# Antibody changes at an acyl carrier protein interface

Target, a bacterial acyl carrier protein: MSQSVAERVSRVVCEVLKVKAEAVRPGARFGADLGAESIQSVELVAAFEEEFDLDMDEDEALSVQTVGDAVRYIEDCIRRQHG

Starting antibody Fv: VH: QVQLQESGAELVRPGASVKLSCKASGYTSTKGGINWVKQRPGQGLEWIGNILPDWGIANYNQKFKDKATLTVDKSSNTAYIQLSSPTSEDSAVYYCTRSGHGVRYWGQGTTLTVSA VL: DIQLTQSPALMSASPGEKVTMTCSASSSIVNVYWYQQKPRSSPKPWIYLTPNLQSGVPARFSGSGSGTSYSLTISSMEAEDAATYYCQQINIDARTFGGGTKLELK

Modelled complex:
């Protein structure tokens, strides 16, 4: 089955941050709400790059603080890099 | 090849409206975040915040969230920092910076002087 | 919030001396960035992602560290290396600078 970008983002977040899917809502902040530590935020960027086959700028990617904004950001990256 | 041109030095009275600019030019295939950094005379560097113009995302250092407002005008490729109710504590050099794929570009800095 | 403490705040070195300055984080981080700043100039990117030299940075510079402890080393001091060096970390919440180490030529 194909998954949406939002569903794939949620799965990666659960895997990297060890949180339950119900906590991974669009308004959830990676740091304050999901408990991402400095090392985990970098791990998330790497995991998203691998999951979506993207090249992401660390400073830019780490500026995205919520799950919903990450979905929007990744959708834009896919559009720019894969057409 | 990216160049960041900041607005010229400013001298303002306390409380006067202040808006500094940073215009990007040159190679434009990247749209990386635009960061603002404050440096008081003889002091270190403080990150104020950044803005991602294409996604409408602005992030602030907690110390500056009630002092600074970051905006962008995409049509002119210009970022702005507005300082609310300036005081002598806001007298500093303000740098804009932009990163893209391992390269970091810095503007020349804008000196703001808020008279006593 | 992660704080970066640079030590020493001020140091001197003679030409040819080995120089080491440190950047300590209040909690574990992944990487640091280093900037060189000379008077009346904007900071220059110097070292990125801990050990990697920016283009044009002399090979006598190196960066190392992990966890909470990072360092910048100059294997053999030269007069042009006199400057203030800042470390920075980037995470989801902030872009934090250290207070700087001013390196003077003795």

The site is mostly helical, with an acidic stretch at D57–E60, hydrophobic side chains at I39, V42 and L62, and a flank running from Q65 to R80. Antibody residues carry H: (heavy) or L: (light) and are numbered sequentially along each chain; target residues have no prefix. All structures and binding effects here are computed, not measured.

## H:W55->L / H:H101->K / L:D93->G

What effect are these changes expected to have on the starting design's binding?

Prediction: They should enhance it, and all are kept.

In CDR-H2, tryptophan lies against Y73 and D76; leucine meets R72 and D76 and hydrogen-bonds to R72 through its backbone. H:K101 in CDR-H3 keeps the backbone bond to D57 and adds a salt bridge to D55. Position L:93 makes no steady contact either way. A more positive binder plausibly suits this acidic surface, but no single change can be credited.

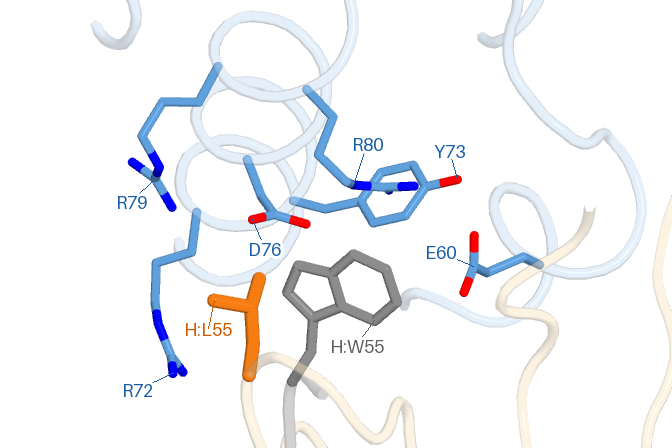
H:W55->L near R72, Y73 and D76, with the old side chain gray, the new one orange and target residues blue. Throughout, dashed lines are the polar contacts of just the one model drawn; the text counts only contacts that most of the models share.

## H:N59->T / H:S99->H / L:I29->Y / L:L49->R

Is this candidate predicted to improve on the best design so far?

Prediction: No, it is a large step backward.

No reliable binding arrangement emerges. Previously H:N59 hydrogen-bonds to the S63 and Q65 backbone, H:S99 bonds to D59, and L:I29 rests against S38, while L:L49 has no steady partner. Bulkier residues may crowd these contacts, but the cause is unresolved.

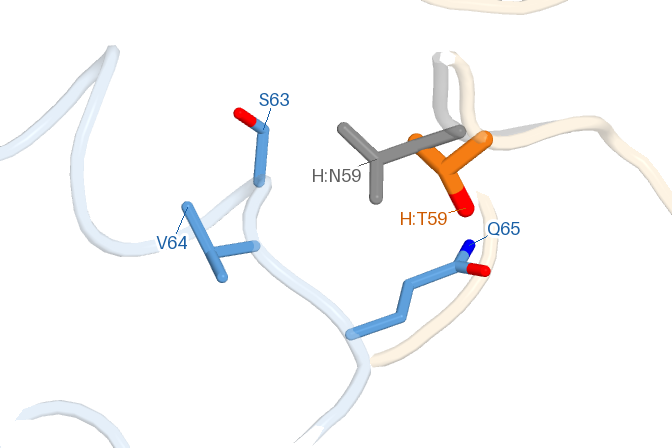
H:N59->T laid onto the earlier pose, beside S63, V64 and Q65.

## H:L55->I / H:N59->W / H:R104->Y / L:R95->S

Is this a stronger or weaker predicted binder than the best design so far?

Prediction: A far weaker one.

The complex cannot be modelled with confidence. The changes remove the arginines that form salt bridges with D59, and alter the residues facing R72 and Q65. Leaving D59 without its positive partners is a likely cost, though untested alone.

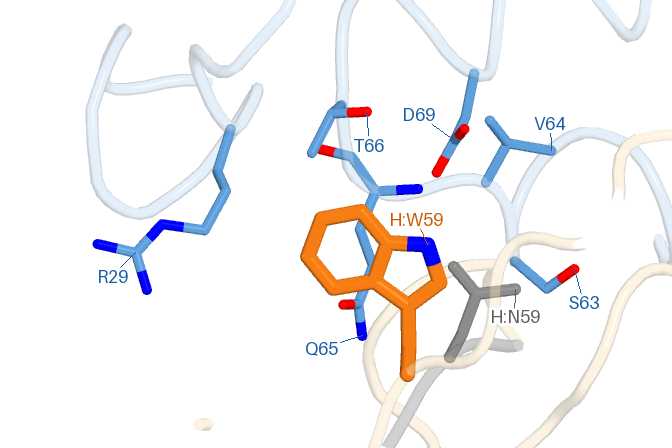
H:N59->W laid onto the earlier pose, near S63, Q65 and D69.

## H:K31->Y

Is the computed effect on affinity positive, negative or null?

Prediction: Strongly positive, and the change is carried forward.

This CDR-H1 lysine only grazes E60, and tyrosine lightly touches both E60 and R80. Elsewhere, hydrogen bonds form from H:N35 to D59 and from H:N59 to Q65, while that from H:S99 to D59 disappears. A neutral ring may sit more comfortably near R80 than a positive charge, although such light contacts hardly explain the size of the gain.

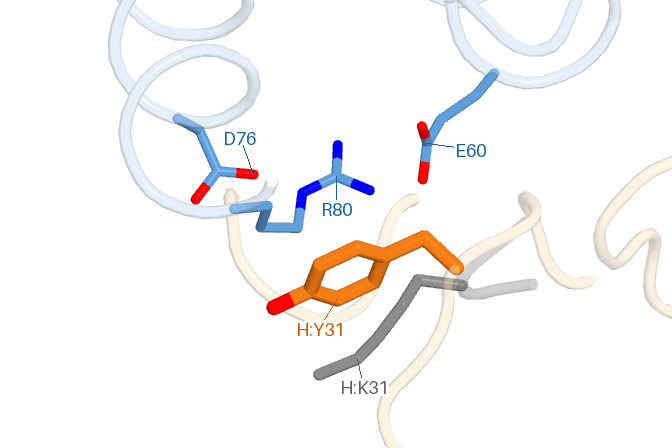
H:K31->Y with E60, D76 and R80.

## L:N91->V

Would the modelled antibody bind better or worse after this change?

Prediction: Much worse.

In CDR-L3, asparagine skims S38, S41 and L62, whereas valine presses against E37 and S38. The H:N35–D59 and H:N59–Q65 hydrogen bonds are lost, as is the contact of L:V30 with V42. A hydrophobic group at this polar edge may shift the wider interface.

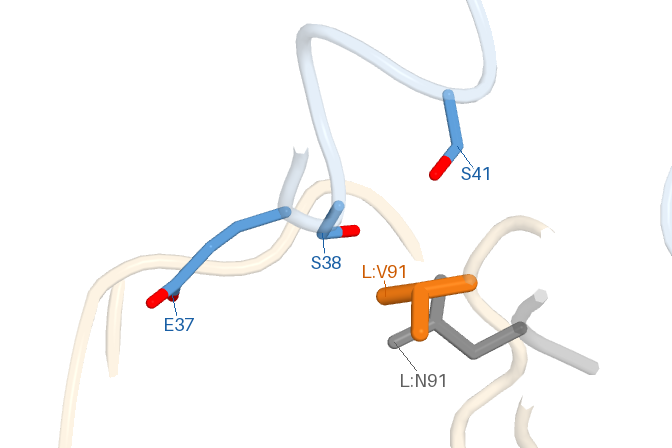
L:N91->V beside E37, S38 and S41.

## L:L49->G

What is this change expected to do to binding?

Prediction: It should diminish it.

The CDR-L2 leucine brushes E58, and glycine makes no steady contact. H:S99 and H:R104 gain bonds to D59, so the contacts do not explain the decline. Glycine may loosen the loop.

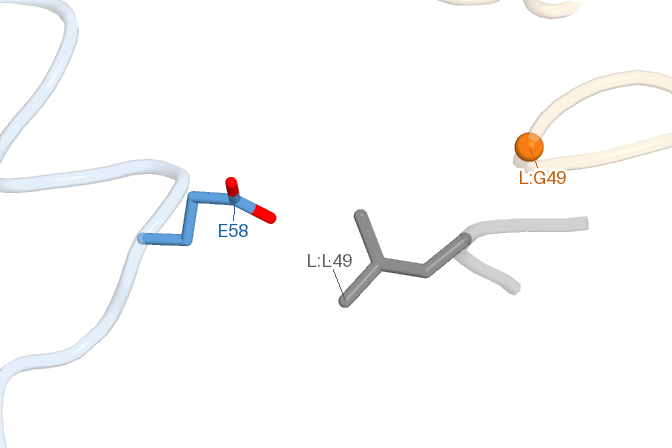
L:L49->G near E58.

## H:D54->V

Does this candidate surpass the best design so far in the model?

Prediction: No, it falls far behind.

The CDR-H2 aspartate sits close to D76, another negative charge. Valine removes that pairing and makes contact with D76, so the loss is surprising. Aspartate may support the loop's shape or favor the nearby arginines, but the contacts show neither.

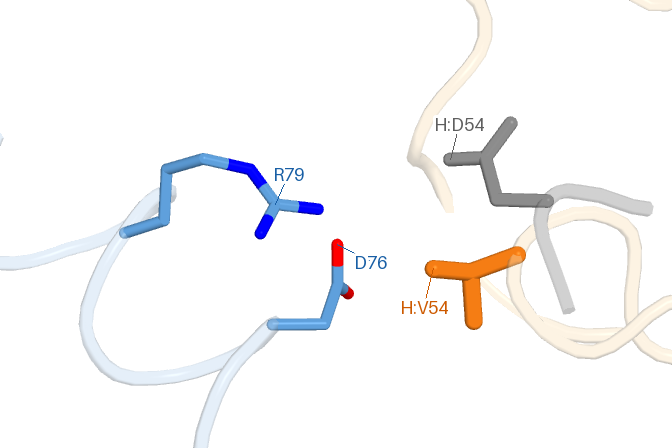
H:D54->V beside D76 and R79.

## L:N91->W

Which better describes this candidate, a stronger or a weaker predicted binder?

Prediction: A weaker one.

Where asparagine makes only light contact, tryptophan lies against V42, E58 and L62. However, L:I92 loses its packing with Q65, and L:G93 its backbone bond to L62. As with valine, extra hydrophobic contact here seems to cost better interactions elsewhere.

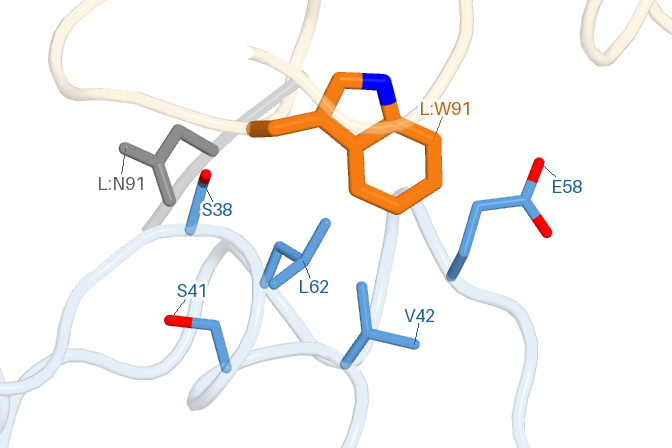
L:N91->W among V42, E58 and L62.

## H:I57->S

Which way does the computed affinity move?

Prediction: Sharply down.

Isoleucine in CDR-H2 rests against D69, which the shorter serine hardly reaches. Although that partner is charged, covering it with a larger nonpolar side chain appears more useful than offering a hydroxyl.

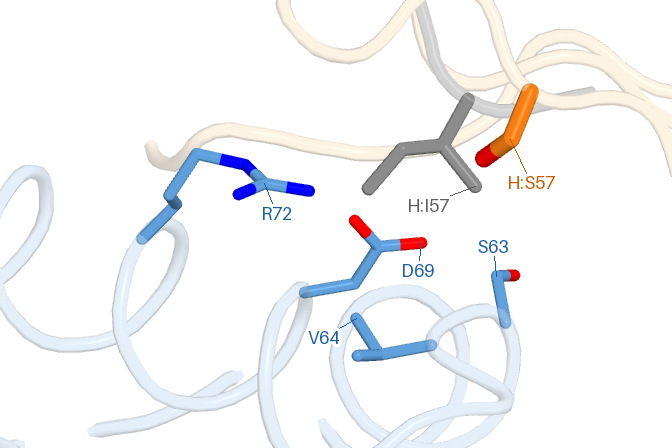
H:I57->S near D69 and R72.

## H:Y31->R / H:N50->G / H:L55->N

Should binding be better or worse after these changes?

Prediction: Far worse.

Arginine replaces the light tyrosine contact with a positive charge close to R80. Glycine loses the hydrogen bond from H:N50 to S63. H:N55 bonds to D76 but gives up leucine's contacts with R72 and Y73. Any of these could contribute, and the arginine fits the idea that positive charge is unwelcome at H:31.

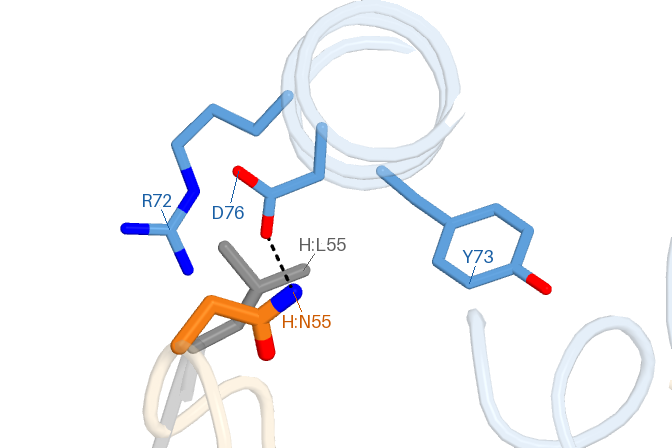
H:L55->N with R72, Y73 and D76.

## H:G33->V / L:N31->R / L:I90->L / L:N91->S

How are these changes expected to affect binding?

Prediction: They should enhance it, and this becomes the best design so far.

In CDR-H1, valine fills space against D59 and E60 that glycine scarcely reaches. In CDR-L1, arginine forms a salt bridge with E58, where asparagine has no steady partner. Position L:90 shifts its contact from L62 to E58 and D59, while L:S91 just brushes L62. Together they plausibly fit the acidic stretch more closely, though their shares are unknown.

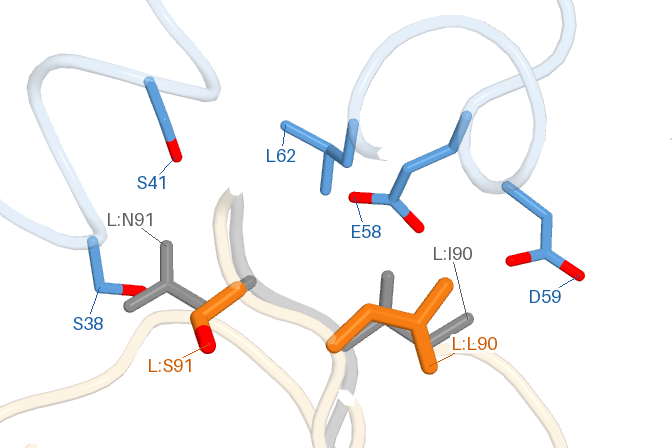
L:I90->L / L:N91->S near E58, D59 and L62.

## H:G32->S / H:S99->G / L:L90->G

Is this candidate a predicted improvement?

Prediction: No, it is a major setback.

No dependable pose is found. Beforehand, the H:G32 backbone bonds to E60, H:S99 bonds to D59, and L:L90 covers E58 and D59. The new glycines probably strip support from around D59 and make the loops more flexible.

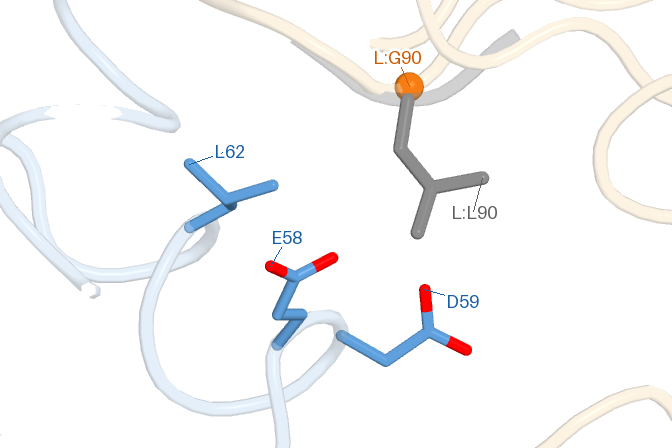
L:L90->G laid onto the earlier pose, near E58, D59 and L62.

## H:N50->D / H:L55->K / L:V30->R

Is this candidate modelled as stronger or weaker than the best design so far?

Prediction: Much weaker.

The antibody adopts a different pose. H:D50 and H:K55 make no steady contacts, losing those with S63, R72 and Y73. L:R30 trades valine's hydrophobic contact with I39 and V42 for salt bridges to E49 and E58. These new charge pairs apparently cannot replace the original fit.

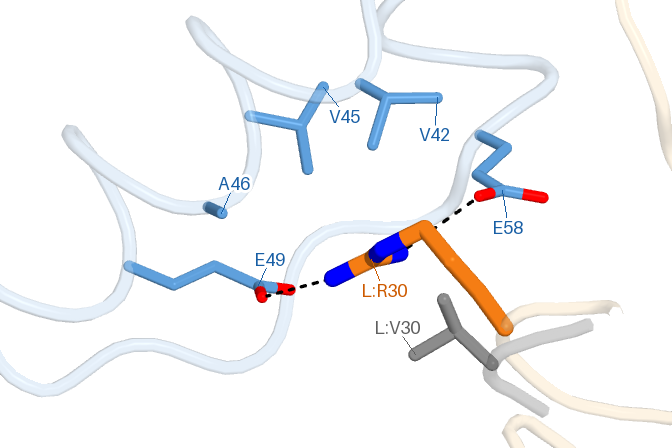
L:V30->R near V42, E49 and E58, with the old binder laid onto the new pose.

## H:G32->S / H:G56->D / L:R31->V

Is the expected effect on affinity positive, negative or null?

Prediction: About null, so the changes are not kept.

H:S32 loses the backbone bond to E60, and H:D56 grazes R72 where glycine has no partner. L:V31 exchanges the E58 salt bridge for contact with L62, while L:L49 settles against E58 and L:S28 bonds to S38. The gains may offset the losses.

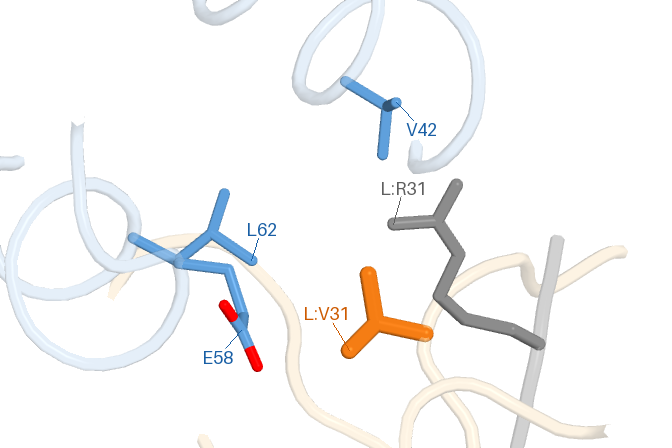
L:R31->V with V42, E58 and L62.

## H:L52->N / H:G100->K / L:I92->L / L:G93->I

Would this candidate be expected to bind better or worse?

Prediction: Considerably worse.

Asparagine at H:52 retains little of leucine's contact with E60 and S63, and the H:N50–S63 bond goes too. H:K100 gains only a light touch on D57. L:L92 keeps S41, reaches F30 and L62, and bonds to Q65, but L:I93 loses glycine's backbone bond to L62. A looser hold on L62 and S63 may be responsible.

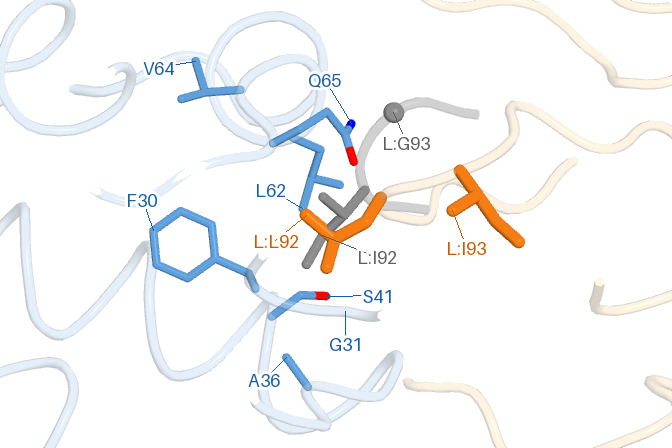
L:I92->L / L:G93->I near F30, S41, L62 and Q65.

## H:G32->S / H:G100->V / L:V30->A / L:R31->F

What should these changes do to binding?

Prediction: Little or nothing, and they are not adopted.

Serine again loses the bond to E60, and H:100 stays out of steady contact. Alanine still meets I39 and V42, while phenylalanine swaps the E58 salt bridge for contact with V42. With L:Y33 and L:L49 now against E58, packing again seems able to stand in for the charge pair.

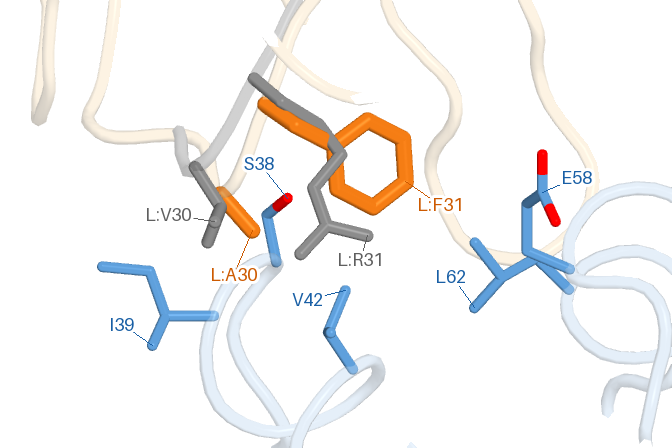
L:V30->A / L:R31->F near I39, V42 and E58.

## What does this target want from a binder?

The best design overall: VH: QVQLQESGAELVRPGASVKLSCKASGYTSTYGVINWVKQRPGQGLEWIGNILPDLGIANYNQKFKDKATLTVDKSSNTAYIQLSSPTSEDSAVYYCTRSGKGVRYWGQGTTLTVSA VL: DIQLTQSPALMSASPGEKVTMTCSASSSIVRVYWYQQKPRSSPKPWIYLTPNLQSGVPARFSGSGSGTSYSLTISSMEAEDAATYYCQQLSIGARTFGGGTKLELK

It combines H:K31->Y / H:G33->V / H:W55->L / H:H101->K / L:N31->R / L:I90->L / L:N91->S / L:D93->G. Its interface is confidently modelled, and it is predicted to bind far better than the start.

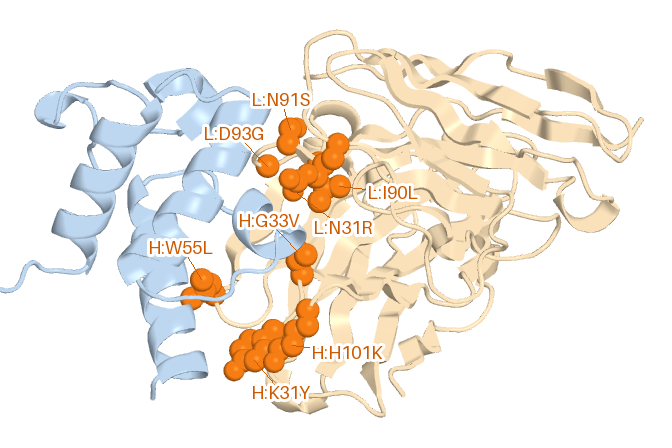
The final complex, target pale blue and binder pale orange, with side chains that differ from the start as orange spheres.

The predictions favor surrounding D59 with a positive charge at L:R95, hydrogen bonds from H:N35 and H:S99, and close packing from H:V33 and L:L90. Asparagines at H:50 and H:59 bond to S63 and Q65, and L:G93 meets the L62 backbone. Aliphatic side chains at H:52, H:55, H:57 and L:92 supply further packing, and a small hydrophobic residue at L:30 suits I39 and V42.

Single changes give the clearest guidance: tyrosine over lysine at H:31 near R80, isoleucine over serine at H:57, and keeping H:D54 and L:L49. Position L:91 appears to prefer a small polar residue, while L:31 accepts arginine, valine or phenylalanine in the combinations tried.

The predictions discourage valine or tryptophan at L:91 and, less certainly, positive charge beside R80 or removing the side chains around D59. A new salt bridge or the relief of a like-charge pair is no guarantee of a predicted gain.